Recognition of a Flavobacterium DUF3139 protein by a minibinder

A site that is oily in one part and polar in another poses two chemical problems at once. A partner must fit the hydrocarbon surface, and it must also compensate any polar groups it covers for the water they lose. The DUF3139 domain-containing protein from Flavobacterium presented such a site, with a leucine-rich N-terminal helix beside a patch bearing tyrosines, asparagines and a lysine.

Target sequence: MKKYTLLTLLLVVTCISVLYWQYDYTPFYPVKHVGEEYVVDNIEKQSHPFNENLIKVLDYYNVDFKVCNGVVHVKNQLYANKALMYNYTRKAKDEMWFNDHHFAYYKQN

Starting minibinder, 63 residues: GPRKYSPEKQREILLRALGGGAEELQKALADDDDAPQELVEKVTFIYTFQKAFSFIFFIFFLQ

Computed backbone of the complex, before any changes:
Amino acid sequence: MKKYTLLTLLLVVTCISVLYWQYDYTPFYPVKHVGEEYVVDNIEKQSHPFNENLIKVLDYYNVDFKVCNGVVHVKNQLYANKALMYNYTRKAKDEMWFNDHHFAYYKQN
Amino acid sequence: GPRKYSPEKQREILLRALGGGAEELQKALADDDDAPQELVEKVTFIYTFQKAFSFIFFIFFLQ
């Protein structure tokens, strides 16, 4: 096989794989900012109040999402941006944000 | 608003992201409530491709 043929095939497969993956949906697990890193927090993934509040945040920012069995899903493209996911998580937990935007806030507990 | 993210400004941001600034730009846009969602998604898209190609070259050199 010619040397450039292997590299070209690898790049094409990578492009196709990235495109396919980016538009697939994944559950939105909450994201925390711990130190200088973003960490996924699976403990809250099934919380009904969190998902109800998150829907309002995502709808306000015109984010493409869907809900499956009460759990919010976003595209992998978007969920890969952990800084953005942290900001949506933070707002979904911030009662002041809901008051400022005139939305009802579902309290967690 | 529209003046903060004019079409010309958005094009400049996309060119900077392509030129290697995508990671810093996606973090800055994530904190900006005024950033258009389409711009945020485009910069994130560029970042994801750049990261995937870096990973592929890393794996290729490990072979």

All structures here were predicted, and every verdict on binding was computed from the modelled interfaces rather than measured. At the start, the binder's third helix lay along the target's N-terminal helix, while its second helix, the following loop and the beginning of the third met the polar patch. Each mutant was made from the best design so far and compared with it, and all swaps refer to the binder.

1. The swap E41D shortened a third-helix glutamate that only grazed target Gln77 and Leu78. Relative to the starting design, the mutant was predicted to bind worse, and it was set aside. Asp41 brushed Gln77 alone. Binder Gln26 lost its hydrogen bond to target Asn81, while binder Thr44 and Phe60 gained contacts with target Ala80 and Leu7. These mixed changes gave no clear explanation, though aspartate's lower helix propensity may have contributed.

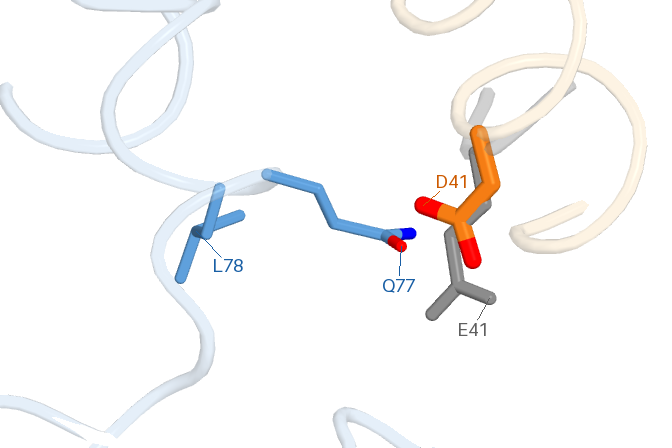
E41D beside target Gln77 and Leu78, with the old side chain gray, the new one orange and target residues blue. Throughout, dashed lines are the polar contacts of just the one model drawn; some don't hold up in repeat predictions, and the text doesn't count them.

2. The swaps Q37R, A52V and F60Y were made together in the third helix. Gln37 had hydrogen-bonded to target Tyr88, while Ala52 and Phe60 had rested on target Val18 and Leu10. Predicted affinity after these swaps stood below that of the best design so far. Arg37 lay against target Val63 without the hydrogen bond, and Val52 and Tyr60 kept their partners. Binder Phe49 and Phe53 lost contact with target Cys15 and Thr14, respectively. The helices may have fitted less closely, but no single swap could be blamed.

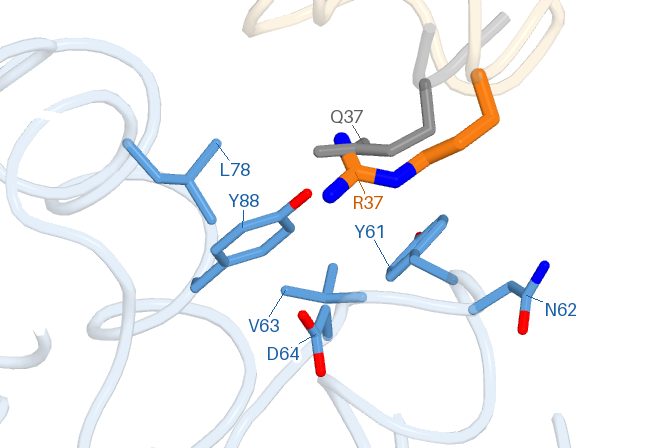
Q37R with target residues including Asn62, Val63 and Tyr88.

3. A28E placed a charge on the second helix, where alanine had made no lasting contact with the target. The computed affinity conferred by A28E roughly equalled that of the best design so far, and the swap was not kept. Glu28 found no partner either, which probably explained the indifference.

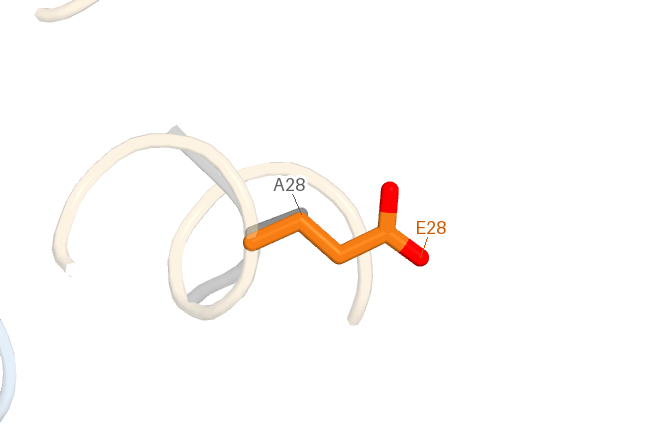
A28E, with no target residue near enough to draw.

4. This mutant combined A30L, D33M and F45H. Ala30, in the second helix, had nestled against target Ala83 and Leu84, with a backbone hydrogen bond to Asn87. Loop residue Asp33 had formed a hydrogen bond to target Tyr61 and a salt bridge to Lys91, and third-helix Phe45 had covered target Leu19 and Gln22. The variant was expected to bind far less tightly than the best design so far. It could not be placed reliably on the target, so crowding, lost charge pairing and lost hydrophobic contact all remained possible causes.

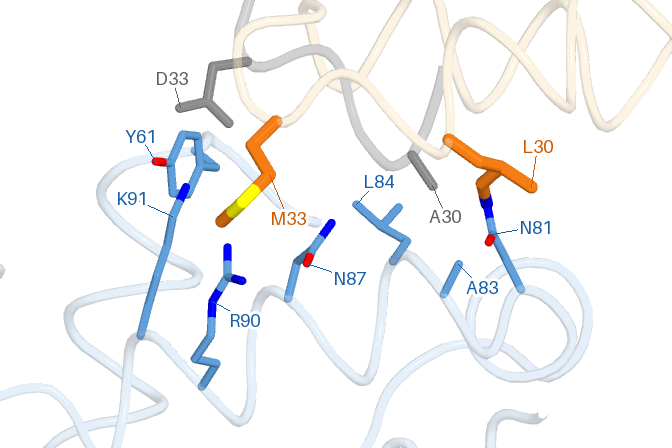
D33M and A30L with target residues including Tyr61, Ala83, Leu84 and Lys91.

5. Q10M replaced a first-helix glutamine that had no regular partner on the target. With Q10M, the modelled binder appeared to bind about as tightly, and the starting design was retained. Met10 also stayed out of the interface. Binder Phe60 picked up target Lys3 and Leu7, to no evident benefit.

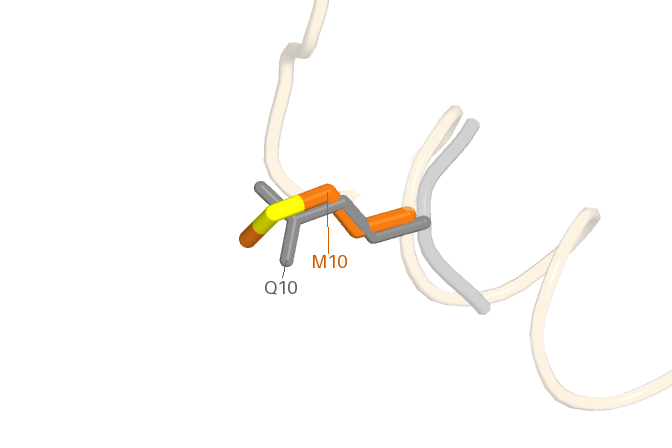
Q10M, with no target residue within drawing range.

6. Q26M removed the second-helix amide that had hydrogen-bonded to target Asn81. Relative to the best design so far, the mutant was predicted to bind better, and the swap was carried forward. Met26 lay against Asn81, and binder Phe60 reached target Leu7. An exposed hydrogen bond often gains little because water competes for it, so a flexible nonpolar cover may have been worth more.

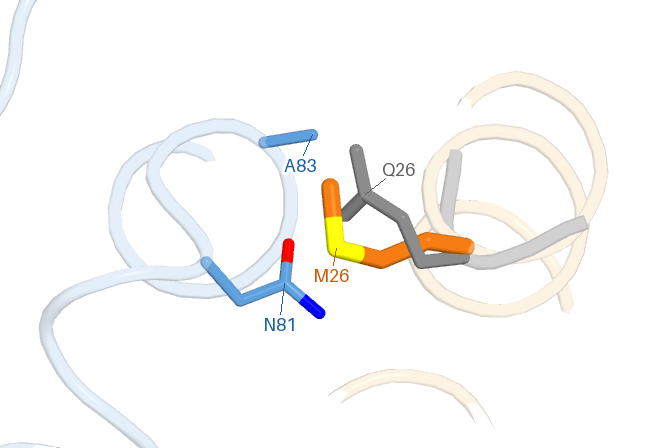
Q26M beside target Asn81 and Ala83.

7. T48I, Q50L and Q63L exchanged three polar side chains for aliphatic ones. Third-helix Thr48 had skimmed target Val18, Trp21 and Gln22, whereas binder Gln50 and the C-terminal Gln63 had made no stable contacts. Predicted affinity after the swaps stood above that of the best design so far, and all three were kept. Ile48 pressed against target Gln22, Gln77 and Ala80, Leu50 remained unengaged, and Leu63 just reached target Lys3. Among other shifts, target Asn81 gained a backbone hydrogen bond with binder Met26 and lost its bond with binder Thr44. By bridging the two parts of the site, Ile48 offered a plausible explanation, but it was never tested alone.

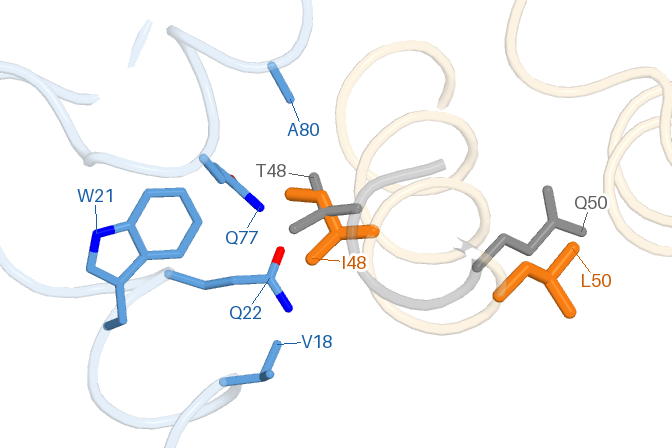
T48I and Q50L with target Val18, Trp21, Gln22, Gln77 and Ala80.

8. D33I put a branched hydrocarbon in place of the loop aspartate, which had both leaned on and hydrogen-bonded to target Tyr61 while pairing with Lys91. The computed affinity conferred by D33I trailed far behind that of the best design so far. Ile33 still touched Tyr61 but made neither polar interaction, suggesting that packing could not replace the carboxylate.

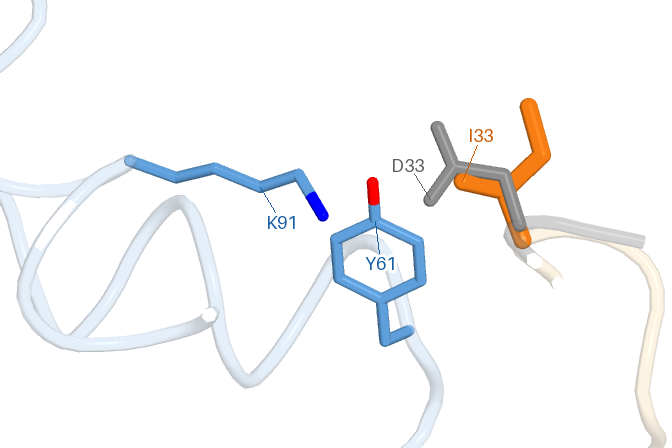
D33I beside target Tyr61 and Lys91.

9. L63H altered the binder's C-terminal residue, which had lightly touched target Lys3. The variant was expected to bind about as well as the best design so far, and Leu63 stayed. His63 made no persistent contact, so the leucine's touch had probably contributed little.

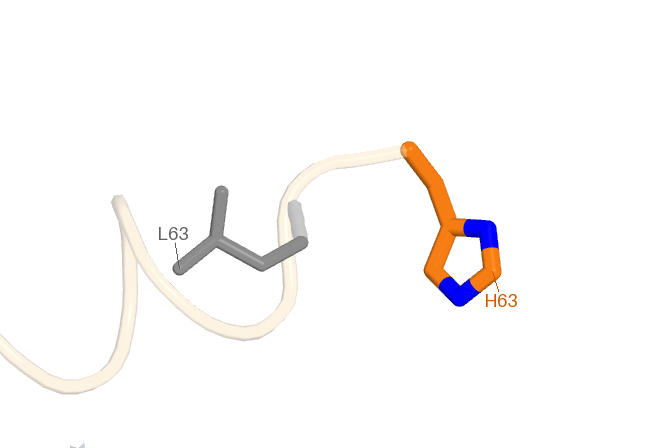
L63H, with the old binder laid onto the new pose and no target residue near enough to draw.

10. L63Y put a phenol ring in place of the same leucine at the fringe of target Lys3. With L63Y, the modelled binder appeared to bind about as tightly, and the swap was not adopted. Tyr63 settled on no partner, as might be expected of a mobile chain end.

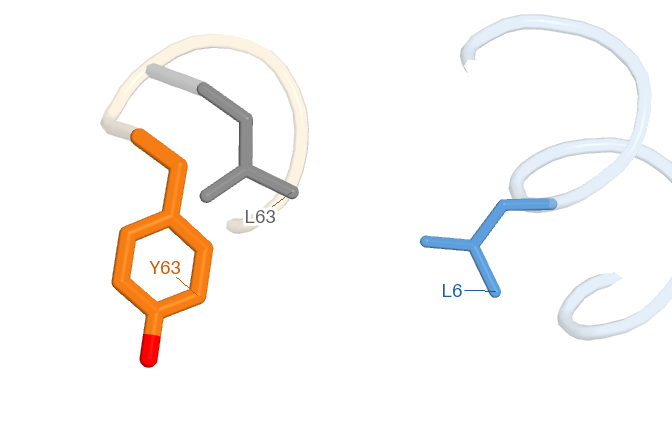
L63Y with target Leu6.

11. A30S, F49L and L63I came together. Ala30 had sat against target Ala83 and Leu84, third-helix Phe49 had spanned target Cys15, Val18 and Leu19, and Leu63 had grazed target Lys3. Relative to the best design so far, the mutant was predicted to bind far worse. Ser30 kept Leu84 and the backbone bond to target Asn87, but left Ala83 and hydrogen-bonded to target Asn81, which lost its backbone bond with binder Met26. Leu49 missed Leu19, and Ile63 was unengaged. A hydroxyl may have suited the nonpolar seat of Ala30 poorly, though the three effects could not be separated.

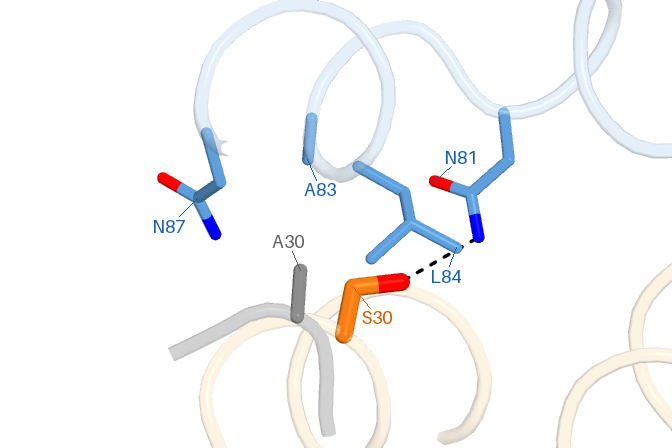
A30S with target Asn81, Ala83, Leu84 and Asn87.

12. D33F, Q37V and I48M changed three contact residues. Asp33 had engaged target Tyr61 and Lys91, Gln37 had met target Asn62, Val63 and Tyr88, and Ile48 had touched target Gln22, Gln77 and Ala80. Predicted affinity after these swaps stood far below that of the best design so far. No dependable binding geometry emerged. Given D33I, loss of the carboxylate may have sufficed, leaving the other two swaps unjudged.

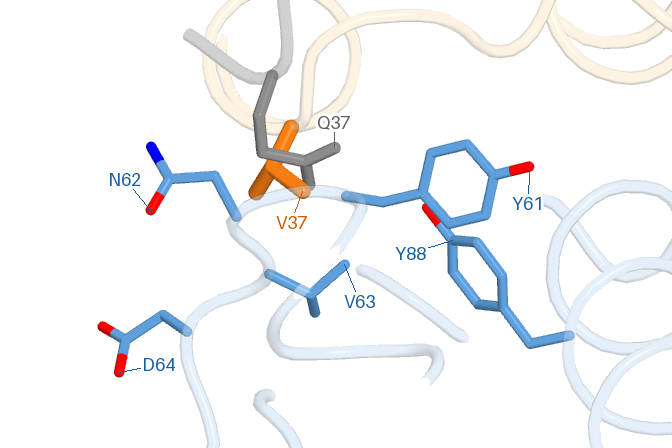
Q37V with target residues including Asn62, Val63 and Tyr88.

13. Q37K introduced a positive charge where glutamine had rested on target Asn62 and Val63 and hydrogen-bonded to Tyr88. The computed affinity conferred by Q37K roughly matched that of the best design so far, and Gln37 stayed. Lys37 bonded to the backbone of Asn62 instead. Elsewhere the binder gained contacts with target Gln77 and Ala83 but lost hydrogen bonds to Asn81 and Asn87. Gains and losses apparently balanced, so the missing Tyr88 bond alone was unlikely to explain mutant 2.

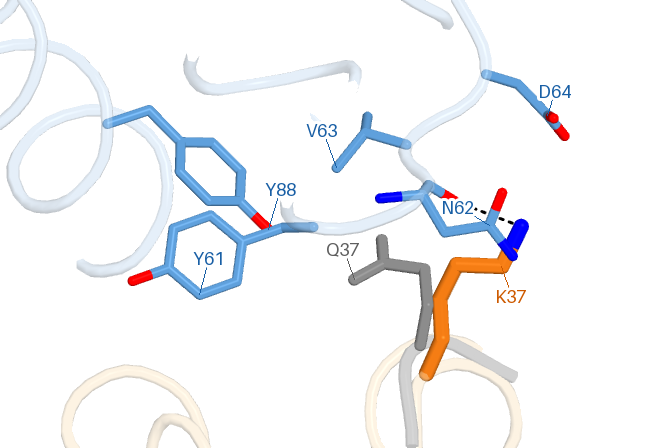
Q37K with target Tyr61, Asn62, Val63, Asp64 and Tyr88.

14. This mutant carried A30G, I48S and A52E. Ala30 had fitted against target Ala83 and Leu84, Ile48 had bridged target Gln22, Gln77 and Ala80, and Ala52 had skirted target Thr14 and Val18. The variant was expected to bind far less tightly than the best design so far. Its placement was too uncertain to reveal contacts. Lost nonpolar surface, a helix loosened by glycine or a charge beside the target's oily helix could each have contributed.

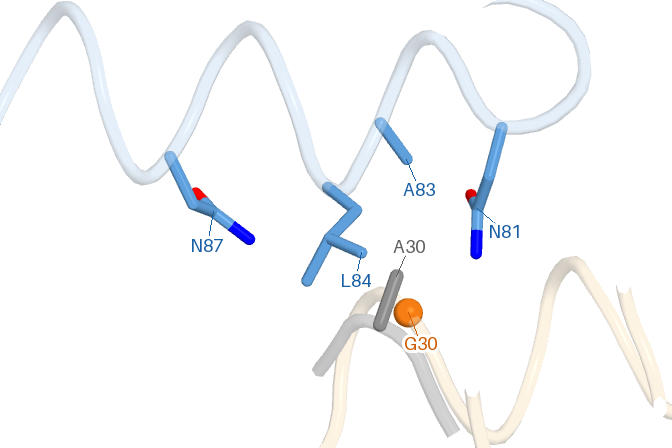
A30G with target Asn81, Ala83, Leu84 and Asn87.

15. D33G removed the loop side chain that had joined target Tyr61 and Lys91. With D33G, the modelled binder appeared to bind far less tightly. Gly33 scarcely reached either residue, and binder Asp31 lost its hydrogen bond to target Asn87. The missing carboxylate was the likely cause, perhaps compounded by a more flexible loop.

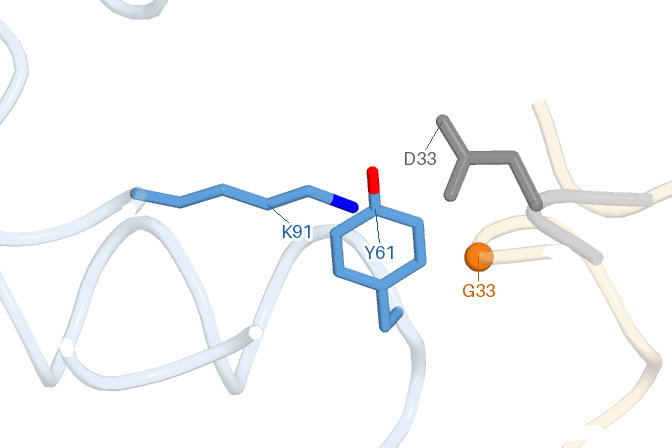
D33G beside target Tyr61 and Lys91.

16. D33V replaced that same partner of target Tyr61 and Lys91 with a nonpolar residue of similar size. Relative to the best design so far, the mutant was predicted to bind far worse. Val33 rested on Tyr61 without the hydrogen bond or salt bridge. Glycine, valine and isoleucine had thus all fared badly, which pointed to the aspartate's chemistry more than its size.

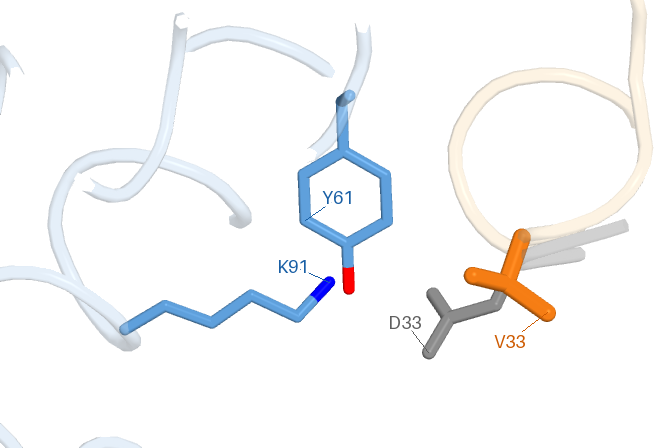
D33V beside target Tyr61 and Lys91.

17. F49M exchanged the aromatic ring lying on target Cys15, Val18 and Leu19 for a flexible thioether. Predicted affinity after F49M stood above that of the best design so far, and the swap was kept. Met49 retained Cys15 and Val18 but gave up Leu19, so the contacts alone did not explain the gain. An unbranched chain may have let the helices settle together more easily. Leu49 had touched the same residues in mutant 11, but its companion swaps prevented a fair comparison.

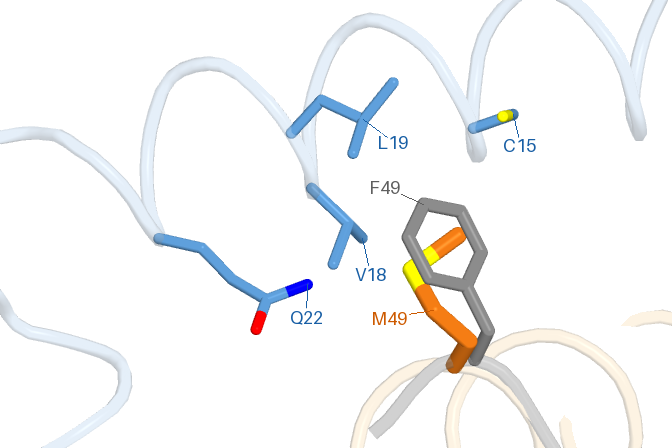
F49M with target Cys15, Val18, Leu19 and Gln22.

The best design overall carried Q26M, T48I, F49M, Q50L and Q63L. Its interface was modelled with confidence, and it was predicted to bind far better than the starting design.

Final sequence: GPRKYSPEKQREILLRALGGGAEELMKALADDDDAPQELVEKVTFIYIMLKAFSFIFFIFFLL

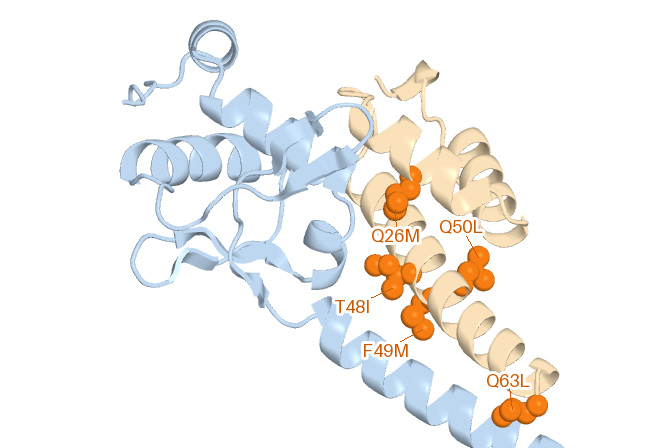
The final complex, with the target pale blue, the binder pale orange and side chains that differ from the start as orange spheres.

At the polar patch, the predictions most clearly favored aspartate at binder position 33, joined to target Tyr61 and Lys91. They preferred methionine to glutamine at position 26, against target Asn81, and accepted either glutamine or lysine as a hydrogen-bonding residue at 37. Binder Thr44 supplied a hydrogen bond to Asn81. The small Ala30 appeared well suited to target Ala83 and Leu84, although it was only ever changed alongside other residues.

Along the target's N-terminal helix, the favored design offered a hydrophobic stripe. Ile48 lay at the junction with the polar patch, Met49 covered target Cys15 and Val18, and binder Phe45, Phe53, Ile56, Phe57 and Phe60 completed the surface. Binder positions 10, 28 and 63 were indifferent to the single swaps tried. The predictions argued against replacing the binder's Asp33 with glycine or a hydrophobic residue, against shortening its Glu41 and, less certainly, against putting polar or charged groups into the stripe.